The starting design was a 121-residue nanobody against fatty-acid and retinol-binding protein 1 from Haemonchus.

Target sequence: MAAIKEKSPELAAKVEQHYQMLMDKIKKLPPPAETFIMELWQTVRKTYTEAISGHKPTPDQLKAKGEQIISKYDALPESAKGDLEKNFPYITKMLKDKDLPAKLAALPLN

Starting design: QVQLVESGGGLVQAGGSLRLSCAASGFTVSSYRMHWYRQAPGKEREWVAAISAPDGETHYADSVKGRFTISRDNAKNTVYLQMNSLKPEDTAVYYCNVRFYKPGFNFENYWGQGTQVTVSA

Computed backbone of the complex, before any changes:
């Protein structure tokens, strides 16, 4: 986020606008769904930040992250899964994909 | 500084009632969504109830609907959990929680120390 602001104020304003729209949507979720999606995005942001700073995760680490996320999703109450499906259908489709951990391990991060 | 102090836990027979209190300081309970969570031995902490701000709308986990009631007293800056028709599976440490959102999908959770509820058969 900060690097985008330094290079393109116009692009940074659009990214911030989309971030606010996303947060407004997240805050309306019931707590189990809200907690899950917030923790998912924290993991994605942390992993991305570490990768661009030269601390790229290994394929096995990415596979393990995917397995952990799917396990947490599967453990949610059915009502929370429904809330997530309604509000984040593309993310939910990925979490139901049994091949997601292997796909994450195959990502070309360089 | 934000503090949450739970009280009102104890030992009660199945079918009984307890009222938990969460005294808050460092913020106004009517301005933020407040939560009750619980953690039974060997289990993950689970959400129980929430009261929204400012409208006061309440939400409950399926396992406690119709038995538990969350409320707040703005003058005392306190949140309550009225627990009726208690079951042995309600045995847990009960925690009060507030979450403050920060930029970048960050948040600060504040938890009390918890209050033990034990429901005997």
């Amino acid at each position: 986020m900060a690097a985008i602001k330094e290079k393109s104020p116009e692009l940074a304003a659009k990214v911030e606008q989309h971030y606010q729209m996303l947060m407004d949507k997240i805050k309306k979720l019931p707590p189990p769904a809200e907690t899950f999606i917030m923790e998912l995005w924290q993991t994605v942001r942390k992993t991305y930040t570490e990768a661009i700073s030269g601390h790229k995760p290994t394929p096995d680490q990415l596979k393990a992250k995917g397995e952990q996320i799917i396990s947490k999703y599967d453990a949610l109450p059915e009502s929370a899964k429904g809330d997530l499906e309604k509000n984040f259908p593309y993310i939910t489709k990925m979490l139901k994909d049994k091949d997601l951990p292997a796909k994450l391990a195959a990502l070309p991060l360089n | 500084q934000v503090q949450l102090v739970e009280s009102g836990g104890g030992l009660v027979q199945a079918g009984g009632s307890l009222r938990l209190s969460c005294a808050a300081s460092g913020f106004t309970v009517s301005s933020y969504r407040m939560h009750w969570y619980r953690q039974a031995p060997g289990k993950e902490r689970e959400w129980v109830a929430a009261i929204s701000a400012p409208d006061g709308e309440t939400h409950y986990a399926d396992s406690v609907k119709g038995r538990f009631t969350i409320s707040r007293d703005n003058a005392k800056n306190t949140v309550y959990l009225q627990m009726n028709s208690l079951k042995p599976e309600d045995t847990a440490v009960y925690y009060c929680n507030v979450r403050f959102y920060k930029p970048g999908f960050n948040f600060e959770n504040y938890w009390g120390q918890g209050t033990q509820v034990t429901v005997s058969a």

Nothing was measured, and all structures and outcomes came from prediction. Residues are numbered sequentially along each chain, not by an antibody scheme.

The binder lay across a mostly helical site. Its Arg33, in CDR1, formed a salt bridge with target Glu34, while its His35 and Trp47 rested on target Pro31. In CDR3, Arg99 and Tyr101 also engaged target Glu34, Phe107 lay on target Met38, and Phe105 sat in a hydrophobic patch of the target.

## Mutant 1

The mutation was tyrosine 101 to glutamine. The tyrosine had packed against target Met23, Lys27, Glu34 and Met38 and hydrogen-bonded to Glu34. The predicted interaction kept about the same strength, and the starting design remained the working design. Glutamine still touched target Met23 and formed a hydrogen bond to Lys27, which may have offset the loss of the ring.

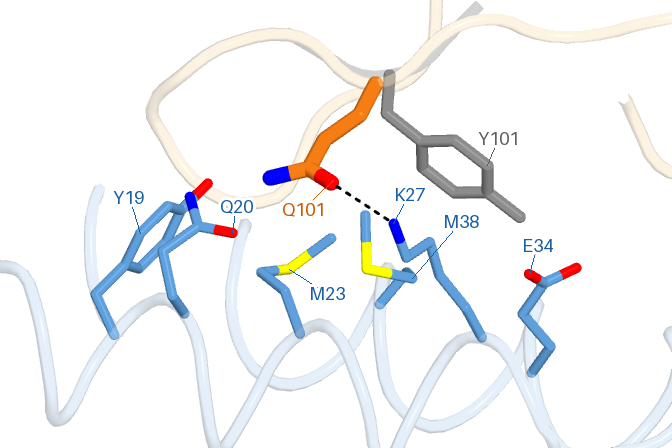
Tyrosine 101 to glutamine near target Met23, Lys27 and Glu34, with the old side chain gray, the new one orange and target residues blue. Here and below, any dashes link polar atoms that lie close in one sampled model; a bond that most other predictions lack is treated as absent in the text.

## Mutant 2

Two CDR3 mutations were combined, asparagine 106 to tryptophan and phenylalanine 107 to tryptophan. The asparagine had only grazed target Met38, Gln42 and Arg45, and the phenylalanine had rested on Met38. Carrying both, the nanobody was predicted to bind more strongly, and it became the working design. Trp106 lay against target Gln42, and Trp107 spanned Glu34, Thr35 and Met38. The larger rings probably covered more of the helix, although this mutant could not separate their contributions.

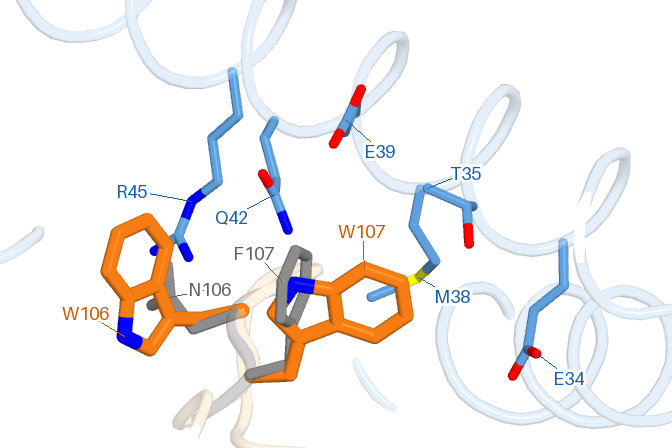
Asparagine 106 to tryptophan and phenylalanine 107 to tryptophan, with target Glu34, Thr35, Met38 and Gln42.

## Mutant 3

This mutant paired arginine 33 to asparagine with phenylalanine 105 to isoleucine. Besides its salt bridge, the arginine had touched target Pro31 and hydrogen-bonded to the Leu29 backbone. The phenylalanine had contacted target Tyr19, Leu22, Met23, Ile26 and Trp41. With both mutations in place, predicted affinity fell, and neither was kept. The binder shifted, and both new residues made only glancing contact. Either loss could have been responsible.

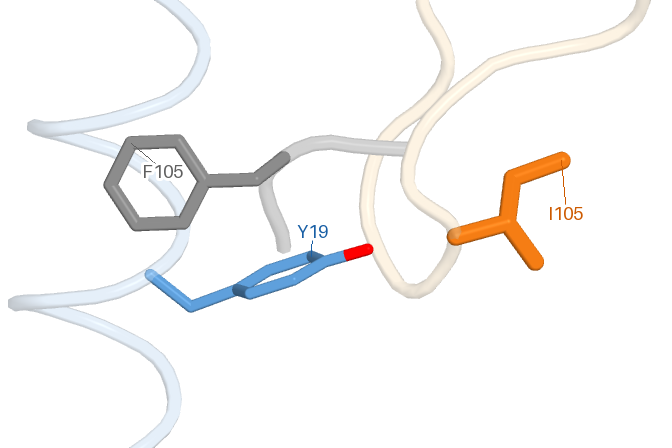
Phenylalanine 105 to isoleucine beside target Tyr19, with the old binder laid onto the new pose.

## Mutant 4

The mutation was arginine 33 to isoleucine, at the residue linking target Leu29, Pro31 and Glu34. Predicted binding worsened sharply, and the arginine stayed. Isoleucine still packed against target Pro31 but could form neither the salt bridge nor the hydrogen bond, suggesting that nonpolar contact alone was insufficient.

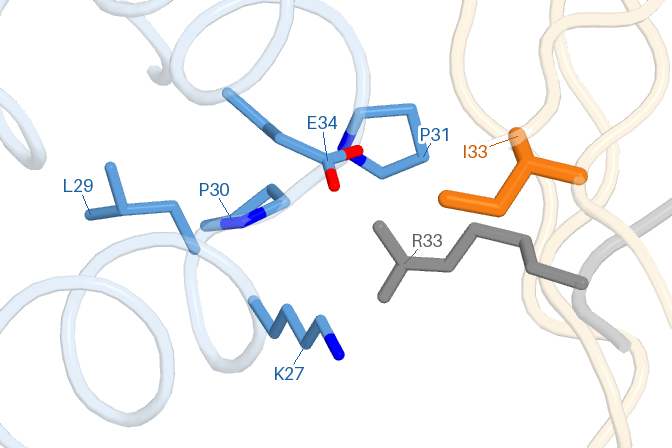
Arginine 33 to isoleucine, with target Leu29, Pro31 and Glu34.

## Mutant 5

The mutation was phenylalanine 105 to leucine. The ring had occupied the target's hydrophobic patch, with backbone hydrogen bonds to target Tyr19 and Gln42. Binding improved in the prediction, and this mutant became the working design. Leucine lost those bonds but kept the ring's packing partners and added target Met38. Its smaller, more flexible side chain may have fitted the patch better.

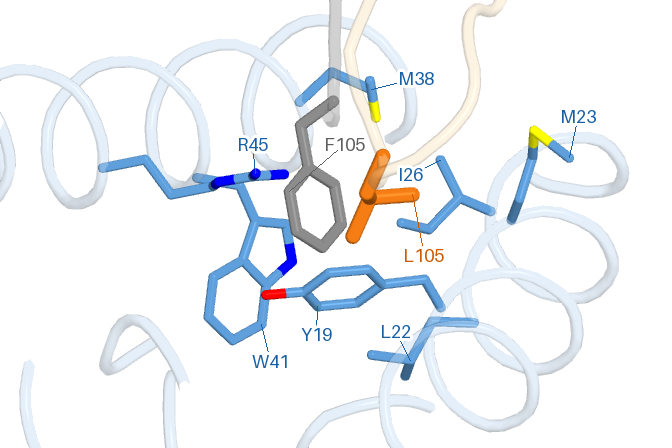
Phenylalanine 105 to leucine among target Tyr19, Leu22, Met23, Ile26, Met38 and Trp41.

## Mutant 6

The mutation was glycine 104 to isoleucine, where the CDR3 backbone had hydrogen-bonded to target Glu16 and Arg45. The mutant was predicted to bind about as strongly as the working design and was not adopted. Isoleucine kept the bond to target Arg45 and packed against Tyr19, but the Glu16 bond was lost and binder Trp106 left Arg45. Gains and losses may have cancelled.

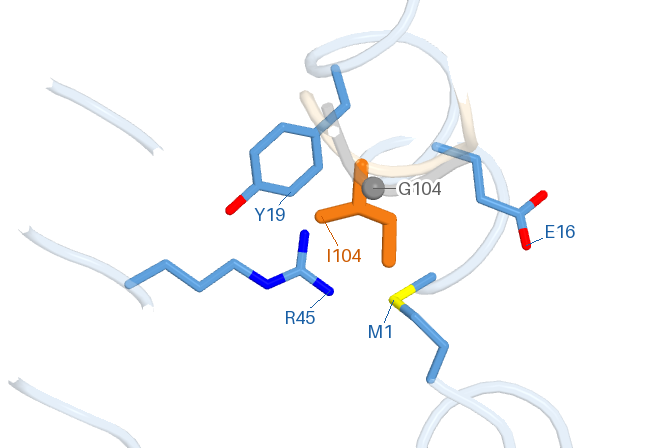
Glycine 104 to isoleucine, with target Glu16, Tyr19 and Arg45.

## Mutant 7

The mutation was tryptophan 107 to phenylalanine, restoring the starting residue. The tryptophan had covered target Glu34, Thr35 and Met38. The modelled interaction lost strength, and tryptophan was retained. Phenylalanine touched target Met38 and Gln42 but no longer packed on Glu34 or Thr35. This suggested that the larger ring had contributed to the gain in mutant 2.

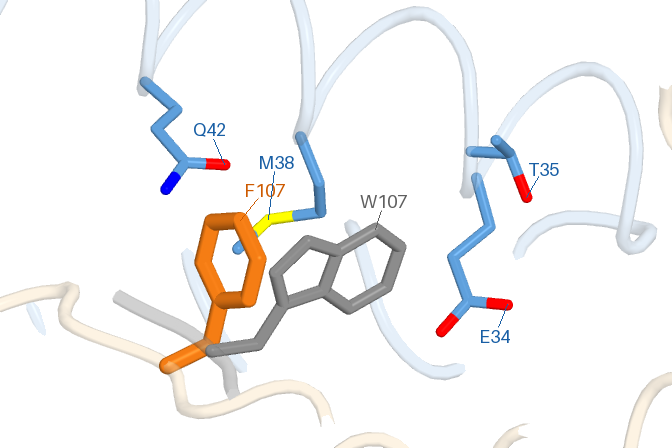
Tryptophan 107 to phenylalanine, with target Glu34, Thr35, Met38 and Gln42.

## Mutant 8

Tyrosine 101 to threonine was combined with glycine 104 to isoleucine. The tyrosine had contacted target Met23, Lys27, Glu34 and Met38, and the glycine Glu16 and Arg45. Carrying both, the nanobody was predicted to be a far weaker binder and was discarded. It could not be placed reliably on the target. Since Ile104 alone had been tolerated, the cause was probably the short threonine or the combination.

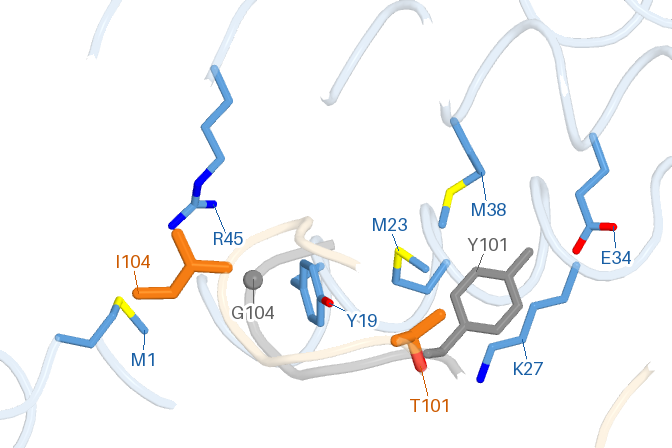
Tyrosine 101 to threonine and glycine 104 to isoleucine, with target Tyr19, Met23, Glu34 and Arg45.

## Mutant 9

This mutant joined arginine 99 to glutamate with tyrosine 101 to leucine. The old residues had hydrogen-bonded to target Thr35 and Glu34, respectively. When both were replaced, predicted affinity fell steeply, and the pair was dropped. Again no reliable binding position emerged. A negative charge near target Glu34 and a nonpolar residue at binder position 101 were both plausible causes.

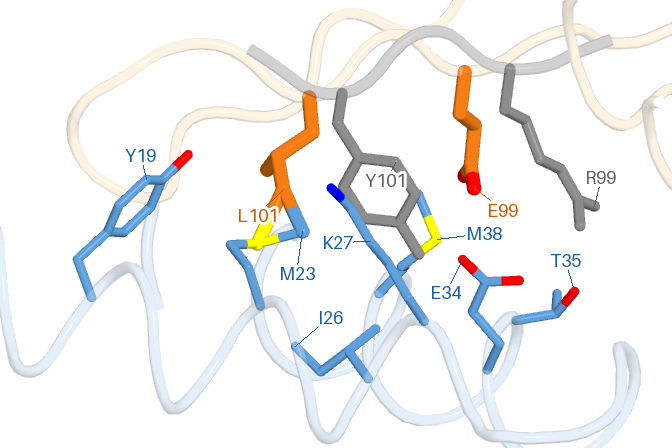
Arginine 99 to glutamate and tyrosine 101 to leucine, with target Met23, Glu34 and Thr35.

## Mutant 10

The mutation was arginine 33 to glutamine, at the residue bonded to target Leu29 and Glu34. Modelled binding became much worse, and the working design stood. Glutamine only brushed target Pro31 and Glu34, probably for want of length and positive charge. Binder Arg99 formed a salt bridge with Glu34 instead, apparently without compensating.

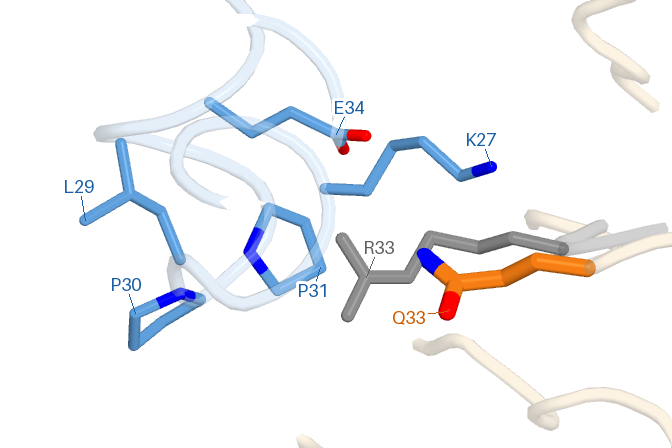
Arginine 33 to glutamine, with target Leu29, Pro31 and Glu34.

## Mutant 11

The mutation was tryptophan 106 to aspartate, where the ring had lain against target Arg45. Binding deteriorated in the prediction, and the mutation was not kept. Aspartate nevertheless formed a salt bridge with target Arg45 and a hydrogen bond to Gln42. Such bonds compete with water and may have been worth less than the ring's broad surface.

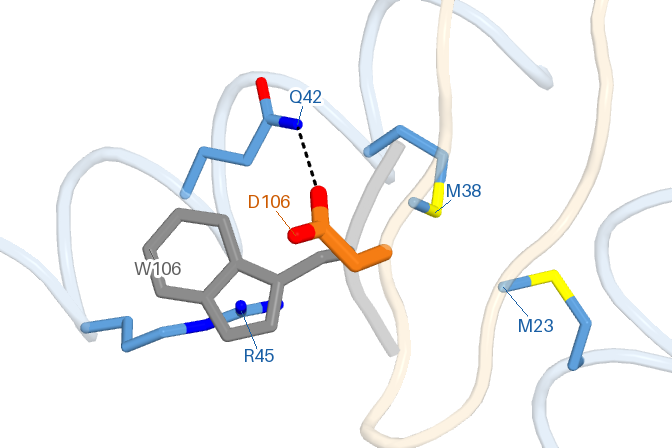
Tryptophan 106 to aspartate, with target Gln42 and Arg45.

## Mutant 12

Tyrosine 101 to phenylalanine was combined with proline 103 to valine. The tyrosine had hydrogen-bonded to target Glu34, while the proline had scarcely reached Glu16. The mutant was predicted to bind far less strongly and was set aside. Phenylalanine kept the packing and added target Ile26 but lost the hydrogen bond, and valine made no lasting contact. The missing hydroxyl, a loop loosened by losing proline, or both could have been responsible.

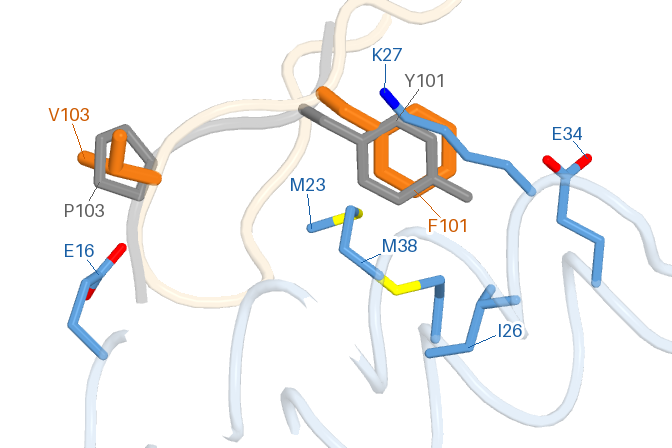
Tyrosine 101 to phenylalanine and proline 103 to valine, with target Glu16, Ile26 and Glu34.

## Mutant 13

The mutation was tryptophan 107 to isoleucine, replacing the ring over target Glu34, Thr35 and Met38. The computed interaction lost strength, and tryptophan stayed. Like phenylalanine, isoleucine packed only against target Met38 and Gln42, which suggested that size and shape mattered beyond hydrophobicity.

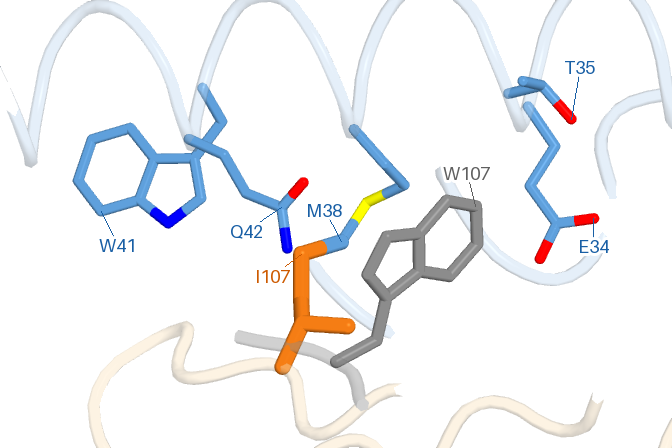
Tryptophan 107 to isoleucine, with target Glu34, Thr35, Met38 and Gln42.

## Mutant 14

The mutation was arginine 33 to aspartate, reversing the charge that had faced target Glu34. Carrying it, the nanobody was predicted to be a weaker binder and was not adopted. Aspartate held no stable contact, and binder Ala50 and His59 lost touch with target Pro31. The missing arginine bonds probably caused the decline, but the contacts did not explain why it was smaller than with isoleucine or glutamine.

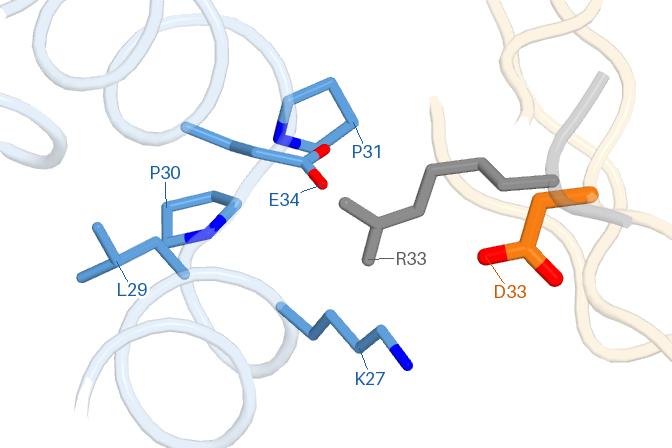
Arginine 33 to aspartate, with target Leu29, Pro31 and Glu34.

## Mutant 15

The mutation was threonine 58 to leucine, at a CDR2 position with no persistent target contact. With leucine in place, predicted affinity rose, and this mutant became the working design. Leucine also stayed clear of the target, but neighbouring binder His59 gained contact with target Pro30. Any effect was presumably indirect, and the contacts did not fully explain it.

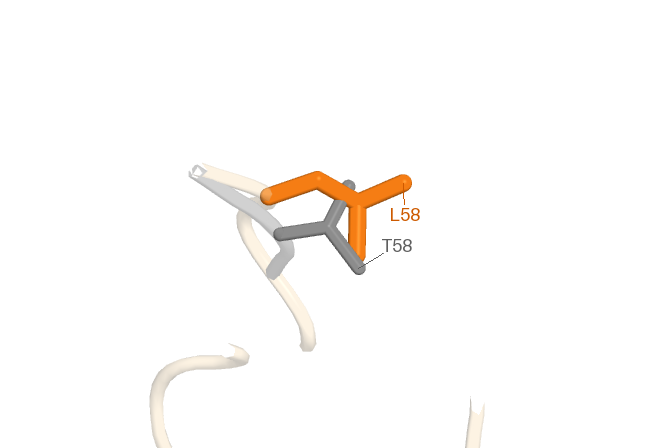
Threonine 58 to leucine, with no target residue close enough to be drawn.

## Mutant 16

The mutation was leucine 105 to phenylalanine, the starting residue. Leucine had filled the hydrophobic patch and made a backbone hydrogen bond to target Trp41. Predicted binding worsened, and leucine was retained. The ring lost that bond and the contact with target Met38, although binder Gly104 regained a hydrogen bond to target Tyr19. As in mutant 5, leucine appeared the better fit.

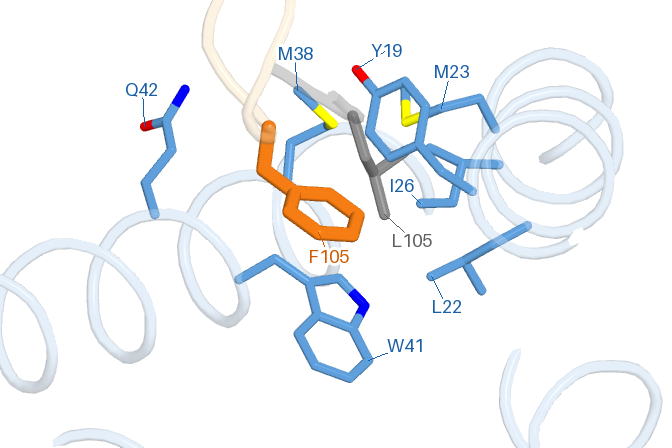
Leucine 105 to phenylalanine among target Tyr19, Leu22, Met23, Ile26, Met38 and Trp41.

## Mutant 17

The mutation was tryptophan 106 to threonine, where the ring had rested on target Gln42 and Arg45. Modelled binding deteriorated, and the mutation was dropped. Threonine only skimmed the target, and binder Leu105 lost contact with target Ile26. Together with the aspartate result, this pointed to a need for bulk here.

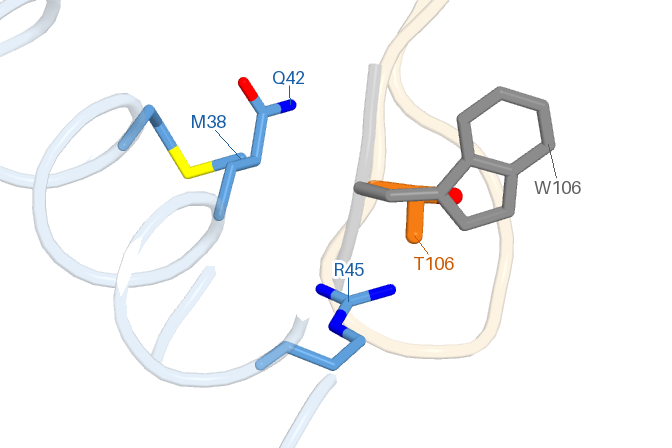
Tryptophan 106 to threonine, with target Met38, Gln42 and Arg45.

## Mutant 18

The mutation was tyrosine 32 to histidine, at a CDR1 position without sustained target contact. The mutant was predicted to bind about as strongly as the working design, which was retained. Histidine likewise stayed off the target, probably explaining the tolerance, although binder Tyr101 and Leu105 lost some packing.

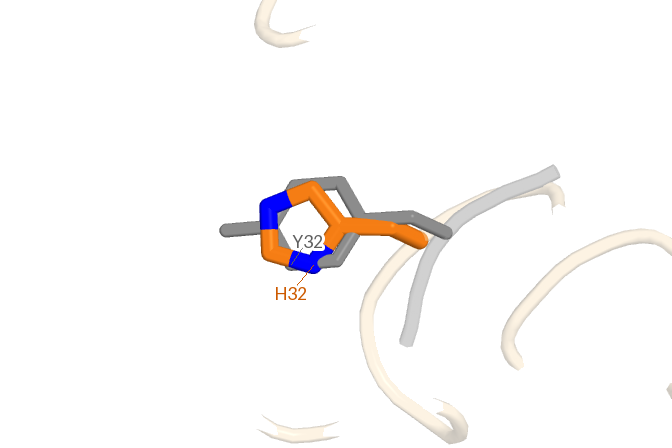
Tyrosine 32 to histidine, with no target residue close enough to be drawn.

## The final design

The best design was mutant 15, which carried threonine 58 to leucine, phenylalanine 105 to leucine, asparagine 106 to tryptophan and phenylalanine 107 to tryptophan. It was predicted to bind far better than the starting design, with moderate confidence in the modelled interface.

Final design: QVQLVESGGGLVQAGGSLRLSCAASGFTVSSYRMHWYRQAPGKEREWVAAISAPDGELHYADSVKGRFTISRDNAKNTVYLQMNSLKPEDTAVYYCNVRFYKPGLWWENYWGQGTQVTVSA

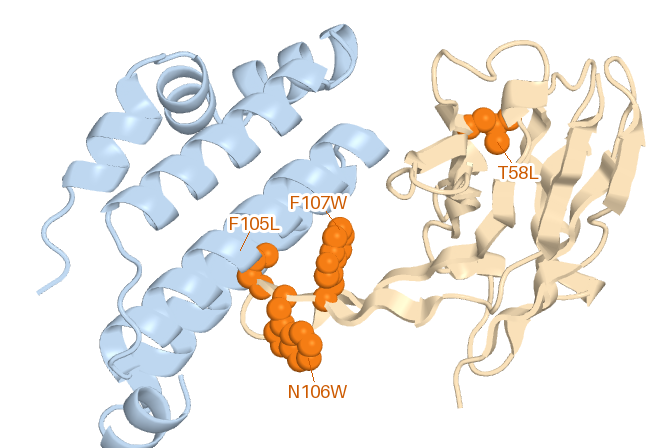
The final complex, with the target pale blue, the binder pale orange and the side chains that differ from the start as orange spheres.

The predictions favored a long, positively charged arginine at binder position 33, bridging target Glu34 and the Leu29 backbone. In CDR3, they favored leucine over phenylalanine at 105, in the target patch formed by Tyr19, Leu22, Met23, Ile26, Met38 and Trp41. They also favored broad tryptophan rings at 106, over target Gln42 and Arg45, and at 107, over Glu34, Thr35 and Met38. Leucine at 58 helped without touching the target.

Binder position 101 appeared to suit a long side chain able to hydrogen-bond, such as tyrosine or glutamine, although the other residues there were tested only in double mutants. Binder His35, Trp47, Ala50 and His59 covered the target's proline stretch but were never varied. The predictions argued against replacing Arg33, restoring the ring at 105, or shrinking either tryptophan, even in exchange for a salt bridge.